User: The target is a bacterial exonuclease.

Target sequence: MKFAVIDTETTWSDKVMSIGVVIADGETKKEKQSRYYIIDPEVRSGGMYSGAIHDAPADKTCVMSRKDAMEDIKSLLGEESVTEIFAYNANFDRNHLPELREYTWVDIMRIAAYRQYNRYIPASAEFCGTGRLKSGYGVESIMNMLTGGYRETHNAYFDALDELRIVELLGLDIQVYENGIIN

Starting minibinder: MIDLTLSRRERRRAADRLARIAYRRHRKKYGDEETYRQFLRLLLAALARDAGQRRSFMRAAIEAGR

Here is the predicted structure of the unmutated complex.
């Protein structure tokens, strides 16, 4: 069984300007395929991290319209028999990608930032009533917790790979992520 | 593309509003990694390097106020 990890970057006007898509094996959590979409013309407007938008490998990068990108992503997900899309704070990405709303969306943060599932959270940590870390619940903080040193690039391709890396490093059976389904 | 009918004060207010909206999005996306002050420093640094980004940011700020 395979799943996807998707990450997005948005313009100053909250339009998607880039999308990273990673297809991974459900047992090993290893990358099987990946693509990166720069969305034209939205990318011309720019956003906070526009300086990083061209940092992904050229052979993974496609520049196309939103419509063409969504068709290509759906084709890729169909070819790989993917029914579940993982994202860190998945409501953000799902709400920006209405074309993909029918997929099952799984929030990695619902697992990674919660004491119920992440055994690497130090004993000194403080939690909300739900069990979520009160602070340090973002990708960069969680990756630093798991690796001891990490800095987020804010490129959707590399960020999608890093979100997959969180899933791998947590060492949980993929079925645990049913607890992260948001739809 | 710049709306010359807006005063300096109106443009400043629009920019401040968009910066706060952008911070809320950033916090949703990336969590609590930066405070608003730290975010604002990153934003201003990005805008200082690129006049095109300054124009795009201001255009977005004006559009958001319509």
């Amino acid at each position: 069984m395979k799943f996807a990890v998707i990450d997005t970057e948005t313009t100053w006007s909250d339009k998607v300007m880039s999308i990273g898509v990673v297809i991974a094996d459900g047992e090993t959590k290893k990358e099987k395929q990946s693509r990166y979409y720069i969305i034209d013309p939205e990318v011309r407007s720019g956003g906070m991290y526009s300086g990083a938008i061209h940092d992904a490998p050229a052979d993974k990068t496609c520049v196309m319209s939103r419509k063409d990108a969504m068709e290509d992503i759906k084709s890729l997900l169909g070819e790989e028999s993917v029914t579940e899309i993982f994202a860190y704070n998945a409501n953000f990405d799902r709400n920006h990608l209405p074309e993909l709303r029918e997929y099952t969306w799984v929030d990695i943060m619902r697992i990674a930032a919660y004491r119920q599932y992440n055994r690497y959270i130090p004993a000194s940590a403080e939690f909300c009533g739900t069990g979520r870390l009160k602070s340090g619940y973002g990708v960069e903080s969680i990756m630093n917790m798991l690796t001891g040193g990490y800095r987020e690039t804010h490129n959707a391709y590399f960020d999608a790979l890093d979100e997959l890396r969180i899933v791998e490093l947590l060492g949980l059976d993929i079925q645990v992520y049913e607890n992260g389904i948001i739809n | 593309m710049i709306d010359l009918t807006l005063s300096r004060r109106e443009r400043r207010r629009a920019a401040d509003r968009l910066a706060r909206i952008a911070y809320r999005r950033h916090r949703k996306k990336y969590g609590d990694e930066e405070t608003y002050r730290q975010f604002l420093r990153l934003l201003l640094a990005a805008l200082a390097r690129d006049a095109g980004q300054r124009r795009s940011f201001m255009r977005a700020a004006i559009e958001a106020g319509r």

All the structures and binding outcomes here are computed from modeled complexes, not measured.

I'm thinking about Arg25→Glu + Glu33→Ser for the binder. Arg25 forms a salt bridge with target Asp14 and hydrogen-bonds to the target's Trp12 backbone, while Glu33 touches target Glu140 and Ser141. Worth it?

Reply: Probably not. Predicted binding falls sharply, and the model cannot place this variant reliably. Glutamate at 25 would face an aspartate, plausibly turning attraction into repulsion, though neither mutation is tested alone. The starting design remains the template, the best so far.

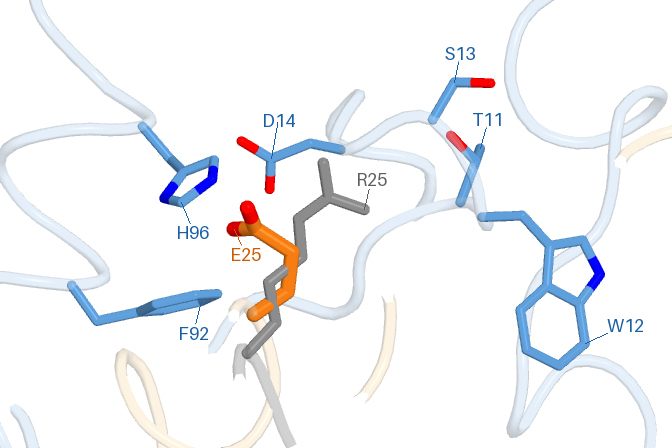
Arg25→Glu near target Trp12 and Asp14, with the old side chain gray, the new one orange and target residues blue. Throughout, dashed lines are the polar contacts of just the one model drawn; the description keeps to bonds found in a majority of the models.

User: Does Arg25→Lys + Lys29→Phe + Phe39→Tyr leave affinity intact? Besides Arg25's bond to target Asp14, binder Lys29 pairs with target Asp7 and Asp93, and Phe39 rests on target Met48.

Reply: No, predicted affinity drops steeply, again with no dependable pose. Phenylalanine cannot replace Lys29's salt bridges, which may be part of the cost.

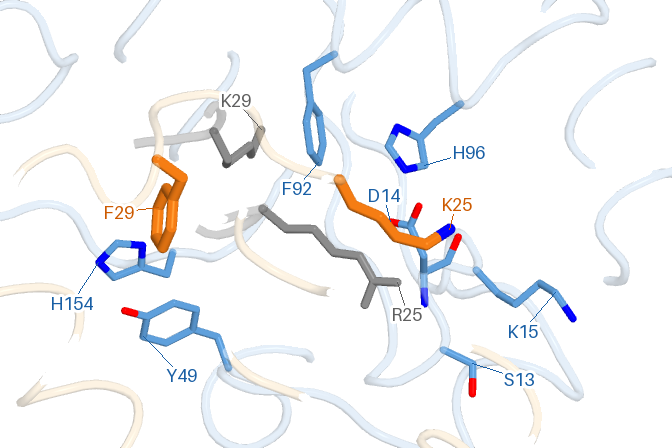
Lys29→Phe and Arg25→Lys laid onto the earlier pose, near target Asp14 and Phe92.

User: Can you tell me whether Arg25→Lys + Glu33→Lys + Ala60→Leu improves or worsens binding? Arg25 meets target Asp14, Glu33 meets target Glu140, and Ala60 lies against target Trp12 and Ser13.

Reply: It worsens predicted binding greatly and leaves the binder's placement uncertain. Every variant so far replaces Arg25, hinting that arginine's broad hydrogen-bonding group matters beyond its charge.

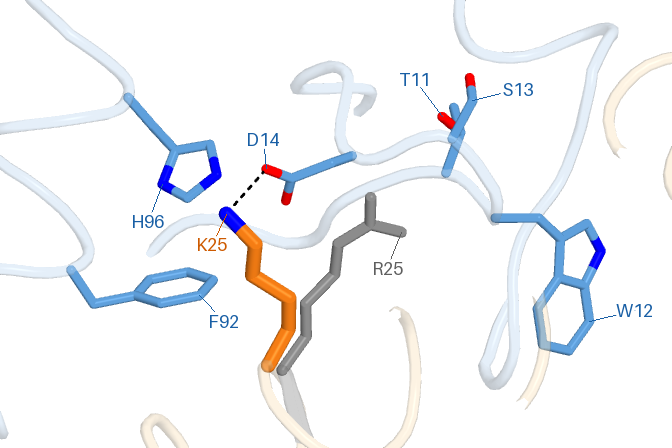
Arg25→Lys near target Trp12 and Asp14.

User: Is Glu33→Leu + Ala60→Ile worthwhile? Glu33 hydrogen-bonds to target Ser141 but sits by the like-charged target Glu140, and Ala60 touches target Trp12 and Ser13.

Reply: Not for binding, where no real change is expected, so the template stays. Leu33 makes no lasting contact, and Ile60 keeps alanine's partners. Relief from repulsion may offset the lost hydrogen bonds.

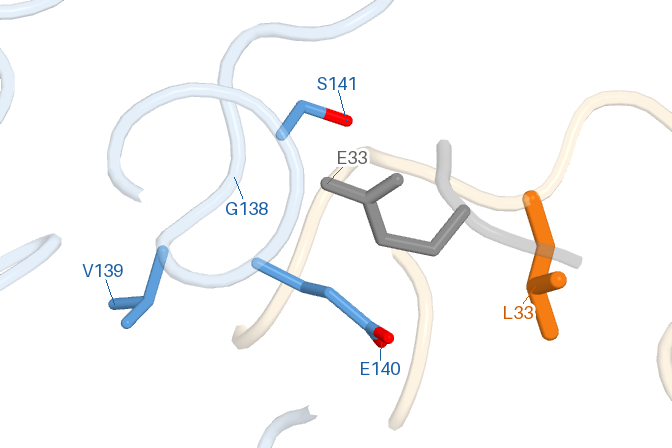
Glu33→Leu near target Glu140 and Ser141.

User: Does affinity survive Glu34→Leu? This binder loop residue also sits near target Glu140.

Reply: Yes, predicted affinity actually increases. Leu34 only grazes target Tyr49, so the gain probably comes from removing a negative charge beside Glu140. Binder Glu33 also shifts its hydrogen bonds to the backbone of target Val139 and Glu140. This variant becomes the template.

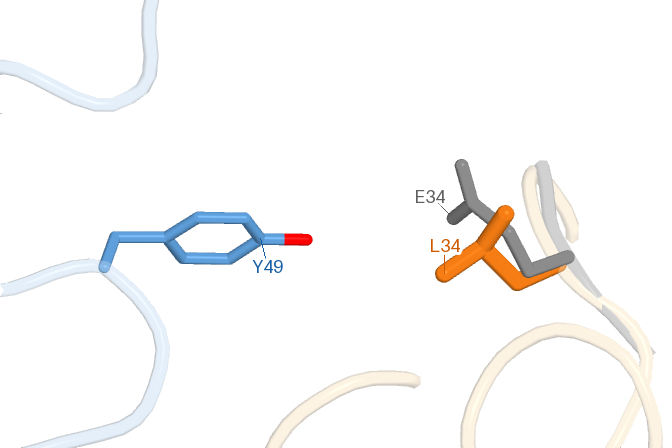
Glu34→Leu near target Tyr49.

User: Does His26→Tyr + Leu44→Ala + Gln53→Leu help or hurt? His26 hydrogen-bonds to target Tyr49, Leu44 has no stable contact, and Gln53 hydrogen-bonds to target Trp12 and touches target Gly46.

Reply: It hurts predicted binding, so the template is unchanged. Tyr26 hardly reaches target Tyr49, Ala44 stays off the interface, and Leu53 lies against target Trp12. Both old hydrogen bonds go, but others appear elsewhere, and the contacts don't single out a cause.

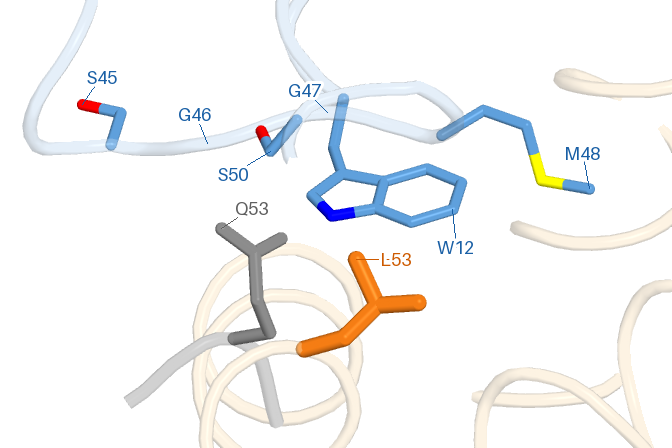
Gln53→Leu near target Trp12 and Gly46.

User: I'm considering Leu18→His + Leu42→Glu + Ala46→Val. Leu18 brushes target Trp12, Leu42 rests on target Met48, and Ala46 makes no consistent contact. Worth it?

Reply: Probably, yes. A gain in binding is predicted, and all three enter the template. His18 hydrogen-bonds to the target's Trp12 backbone, Val46 lightly touches target Trp12 and Met48, and Glu42 just skims target Met48 and Tyr49. The added contacts around Trp12 may outweigh the lost leucine packing, though the credit can't be divided.

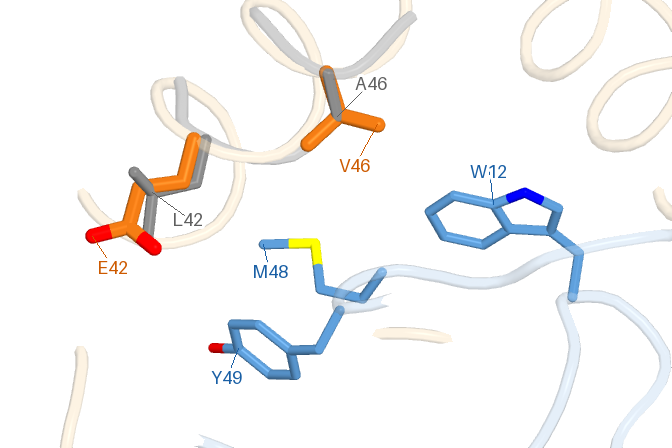
Leu42→Glu and Ala46→Val near target Trp12, Met48 and Tyr49.

User: Is affinity preserved with Glu42→Phe + Ser56→Tyr + Ala60→Trp? Glu42 skims target Met48, Ser56 hydrogen-bonds to the target's Ser45 backbone, and Ala60 touches target Trp12 and Ser13.

Reply: No, a large drop is predicted. Phe42 packs against target Met48 and Tyr49, while Tyr56 and Trp60 both contact target Trp12 and Ser13. However, binder His18 loses its hydrogen bond and Leu43 leaves target Met48, suggesting that the bulky rings disturb the existing fit.

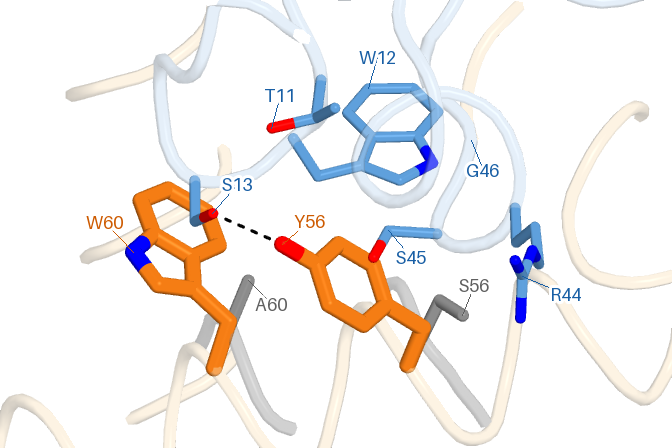
Ser56→Tyr and Ala60→Trp near target Trp12, Ser13 and Ser45.

User: Which way does Tyr30→Gln + Glu33→Pro + Phe57→Trp move binding? Tyr30 hydrogen-bonds to target Glu9 and His154 and packs against target Tyr49 and Glu152. Glu33 touches target Glu140, and Phe57 touches target Trp12.

Reply: Far downward, by prediction. Trp57 still meets target Trp12, but Pro33 makes no lasting contact and Gln30 scarcely reaches target Glu152 and His154. Binder His26 and Arg27 also lose hydrogen bonds to target Tyr49 and Tyr137. Tyrosine's ring and hydroxyl at 30 may hold this region in place.

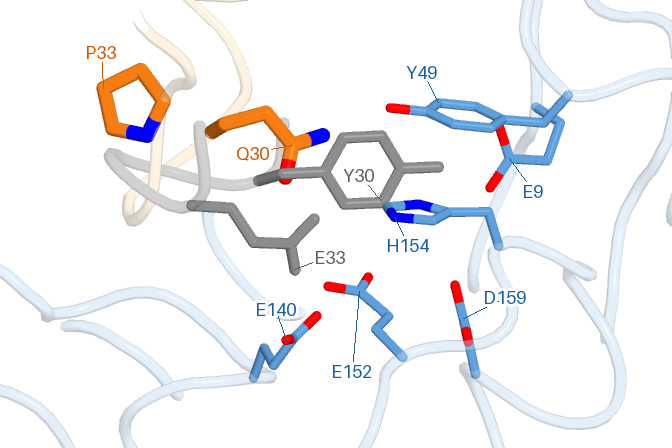
Tyr30→Gln and Glu33→Pro near target Glu9, Glu140 and His154.

User: What about Leu4→Ser, in a binder loop with no regular target contact? Worth making?

Reply: Not for binding, which is predicted to stay about the same. Ser4 is also clear of the target, which likely explains it. The template keeps leucine.

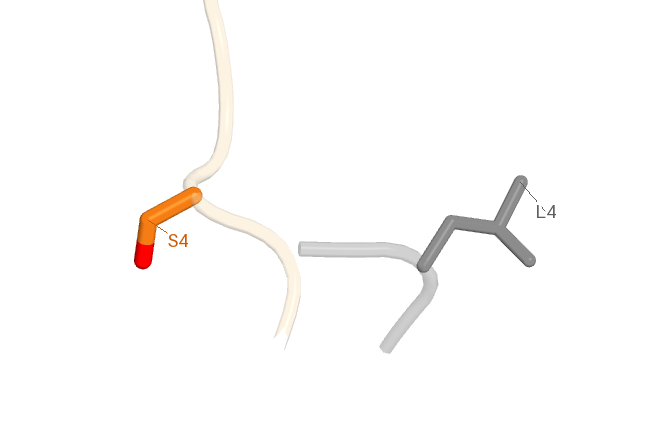
Leu4→Ser with the old binder laid onto the new pose and no target residue close enough to draw.

User: Does Gln53→Leu alone leave affinity intact? In this template, Gln53 hydrogen-bonds to target Trp12 and Ser50 and touches target Gly46.

Reply: Yes, predicted affinity holds, without a gain that would change the template. Leu53 packs against target Gly46 and Ser50, and its backbone hydrogen-bonds to target Trp12. Binder Leu47 and Ser56 also pick up Trp12 contacts, perhaps compensating for the lost amide.

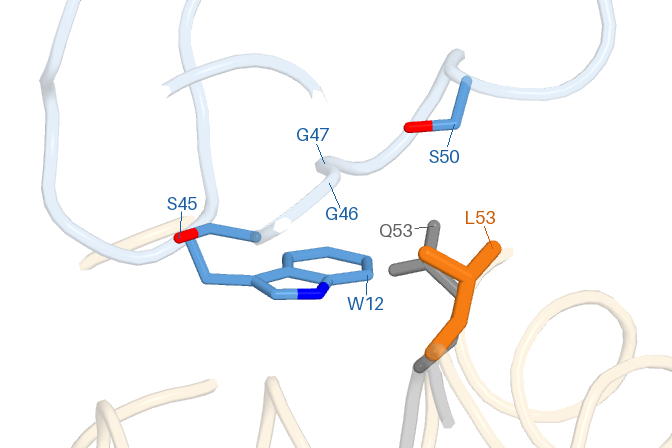
Gln53→Leu near target Trp12, Gly46 and Ser50.

User: Does Tyr30→Lys + Phe39→Trp + Phe57→Leu improve or worsen binding? Tyr30 bonds to target Glu9 and His154, Phe39 covers target Met48, and Phe57 lies on target Trp12.

Reply: It worsens it considerably in the model. Lys30 forms salt bridges with target Glu152 and Asp159, while Trp39 and Leu57 keep the old partners. Yet Tyr30's hydrogen bonds are gone, and binder His26 and Arg27 again lose theirs. Complementary charge seems insufficient, although the other two mutations may share the blame.

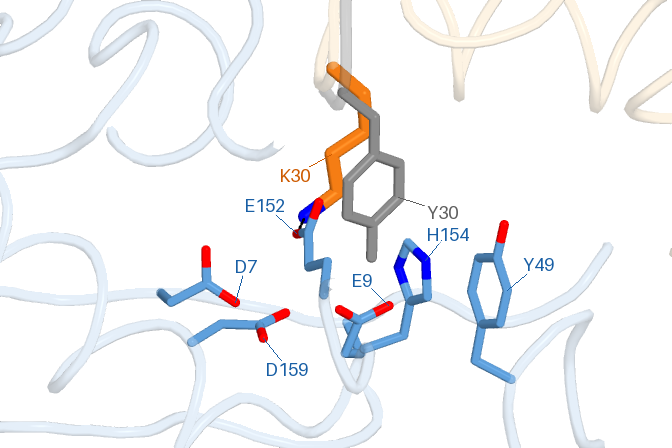
Tyr30→Lys near target Glu9, Glu152, His154 and Asp159.

User: Is Phe57→Val worth trying by itself? The phenylalanine packs against target Trp12.

Reply: Probably not, as binding is predicted to fall sharply. Val57 still touches Trp12, but binder Leu43 loses target Met48. Phenylalanine's size and shape likely suit both the tryptophan and the binder's own packing. That would also fit the poor variants carrying leucine or tryptophan here.

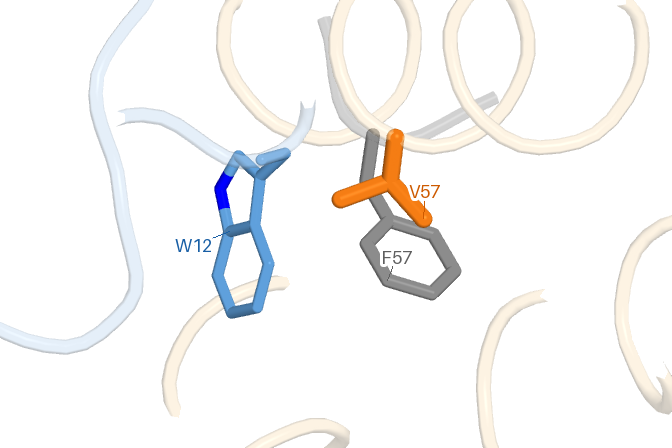
Phe57→Val beside target Trp12.

User: Does affinity hold with Arg25→Glu + Phe39→Ile + Ser56→Gly? The old residues contact target Asp14, Met48 and Ser45, respectively.

Reply: No, predicted affinity drops heavily, and no reliable complex emerges. Charge reversal opposite target Asp14 is again a suspect, and glycine could also destabilize the binder's third helix.

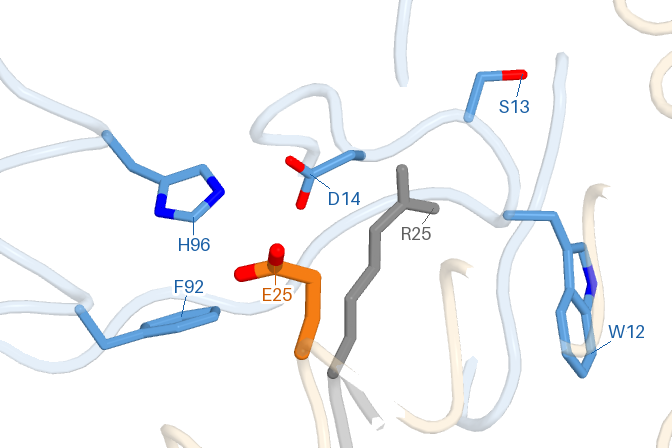
Arg25→Glu near target Trp12 and Asp14.

User: Is binding better or worse with Glu33→Asp + Leu43→Val + Ala60→Gln? Glu33 sits near target Glu140 and Glu152, Leu43 spans target Trp12 and Met48, and Ala60 touches target Trp12 and Ser13.

Reply: Much worse, by prediction. Asp33 hydrogen-bonds to target Glu140's backbone and Ser141, though it still faces like charges. Val43 keeps both partners, and Gln60 adds hydrogen bonds to target Ser13. These contacts don't explain the loss.

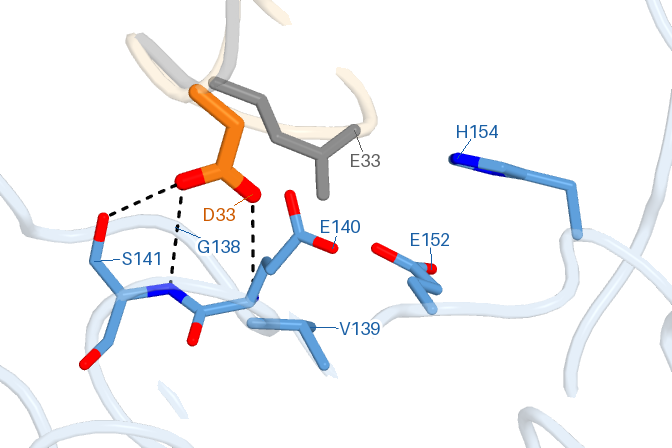
Glu33→Asp near target Glu140, Ser141 and Glu152.

User: I'm thinking about Ala22→Leu + His26→Tyr. Ala22 has no persistent contact, while His26 packs against and hydrogen-bonds to target Tyr49. Worth it?

Reply: Probably, yes. Stronger binding is predicted, and both join the template. Leu22 reaches target Trp12, while Tyr26 only brushes target Tyr49. Binder Arg25 gains a hydrogen bond to the target's Thr11 backbone, and Glu33 bonds to target Ser141 again. Extra nonpolar cover on Trp12 is a plausible reason, since Tyr26 also appeared in a weaker variant, but neither mutation is isolated.

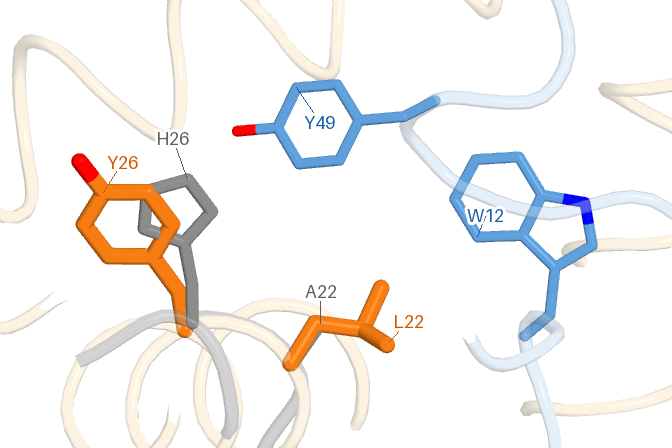
His26→Tyr and Ala22→Leu near target Tyr49 and Trp12.

User: Does Glu33→Tyr + Glu42→His + Ala60→Val leave affinity intact? Glu33 hydrogen-bonds to target Ser141, Glu42 skims target Met48 and Tyr49, and Ala60 touches target Trp12 and Ser13.

Reply: No, predicted affinity falls a long way. Tyr33 rests on target Glu140 without the Ser141 bonds, His42 grazes target Met48, and Val60 keeps alanine's partners. The cause is unclear, because the earlier variant with Leu33 and Ile60 lost those bonds at no apparent cost.

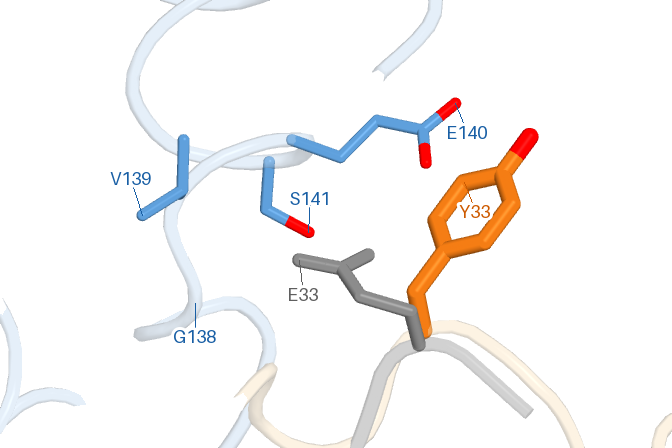
Glu33→Tyr near target Glu140 and Ser141.

User: Can you tell me whether Arg25→Lys + Lys29→Leu improves or worsens binding? Arg25 bonds to target Asp14 and the Thr11 backbone, Lys29 bonds to target Asp7 and the Thr8 backbone, and both touch target Phe92.

Reply: It worsens predicted binding greatly, so the template stands. Lys25 keeps only target Asp14, and Leu29 keeps only target Phe92. Binder Tyr30 also loses target Glu9 and Tyr49. The missing polar bonds probably help seat the binder's first helix.

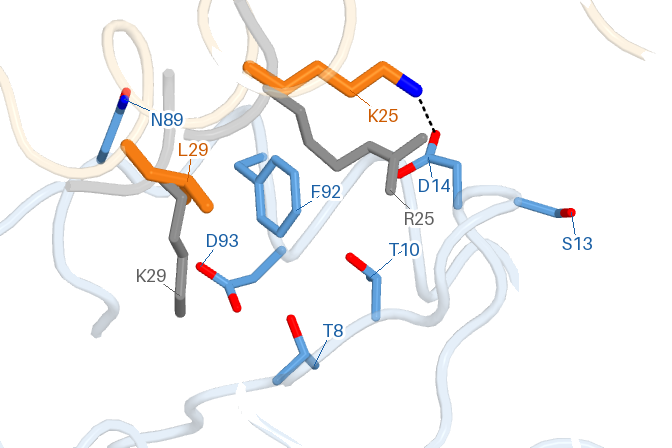
Arg25→Lys and Lys29→Leu near target Thr8, Asp14 and Phe92.

User: Which design comes out best overall?

Reply: The one carrying Leu18→His + Ala22→Leu + His26→Tyr + Glu34→Leu + Leu42→Glu + Ala46→Val. It is predicted to bind far better than the start, with a confidently modeled interface.

Final sequence: MIDLTLSRRERRRAADRHARILYRRYRKKYGDELTYRQFLRELLAVLARDAGQRRSFMRAAIEAGR

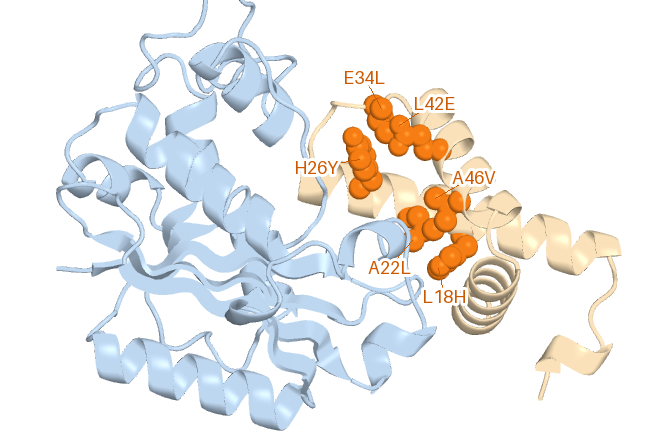
The final complex, with the target pale blue, the binder pale orange and side chains that differ from the start as orange spheres.

User: What does this target want from a binder?

Reply: The predictions favor a close-fitting nonpolar surround for target Trp12 and Met48, built from binder Leu22, Phe39, Leu43, Val46, Leu47 and Phe57, with hydrogen bonds to Trp12 from His18 and Gln53. Phe57 has the most direct support, since shrinking it to valine is costly on its own.

They also favor arginine at binder position 25 for target Asp14, lysine at 29 for target Asp7, and tyrosine at 30 for target Glu9 and His154. Every variant replacing one of these fares far worse, though always alongside other mutations.

Binder position 34 does better with leucine than with an acid near target Glu140, while positions 4 and 53 tolerate the substitutions tested alone. The predictions argue against acids facing target Asp14, nonpolar replacements for Lys29, and several bulky rings added together at 42, 56 and 60, even when they make new contacts.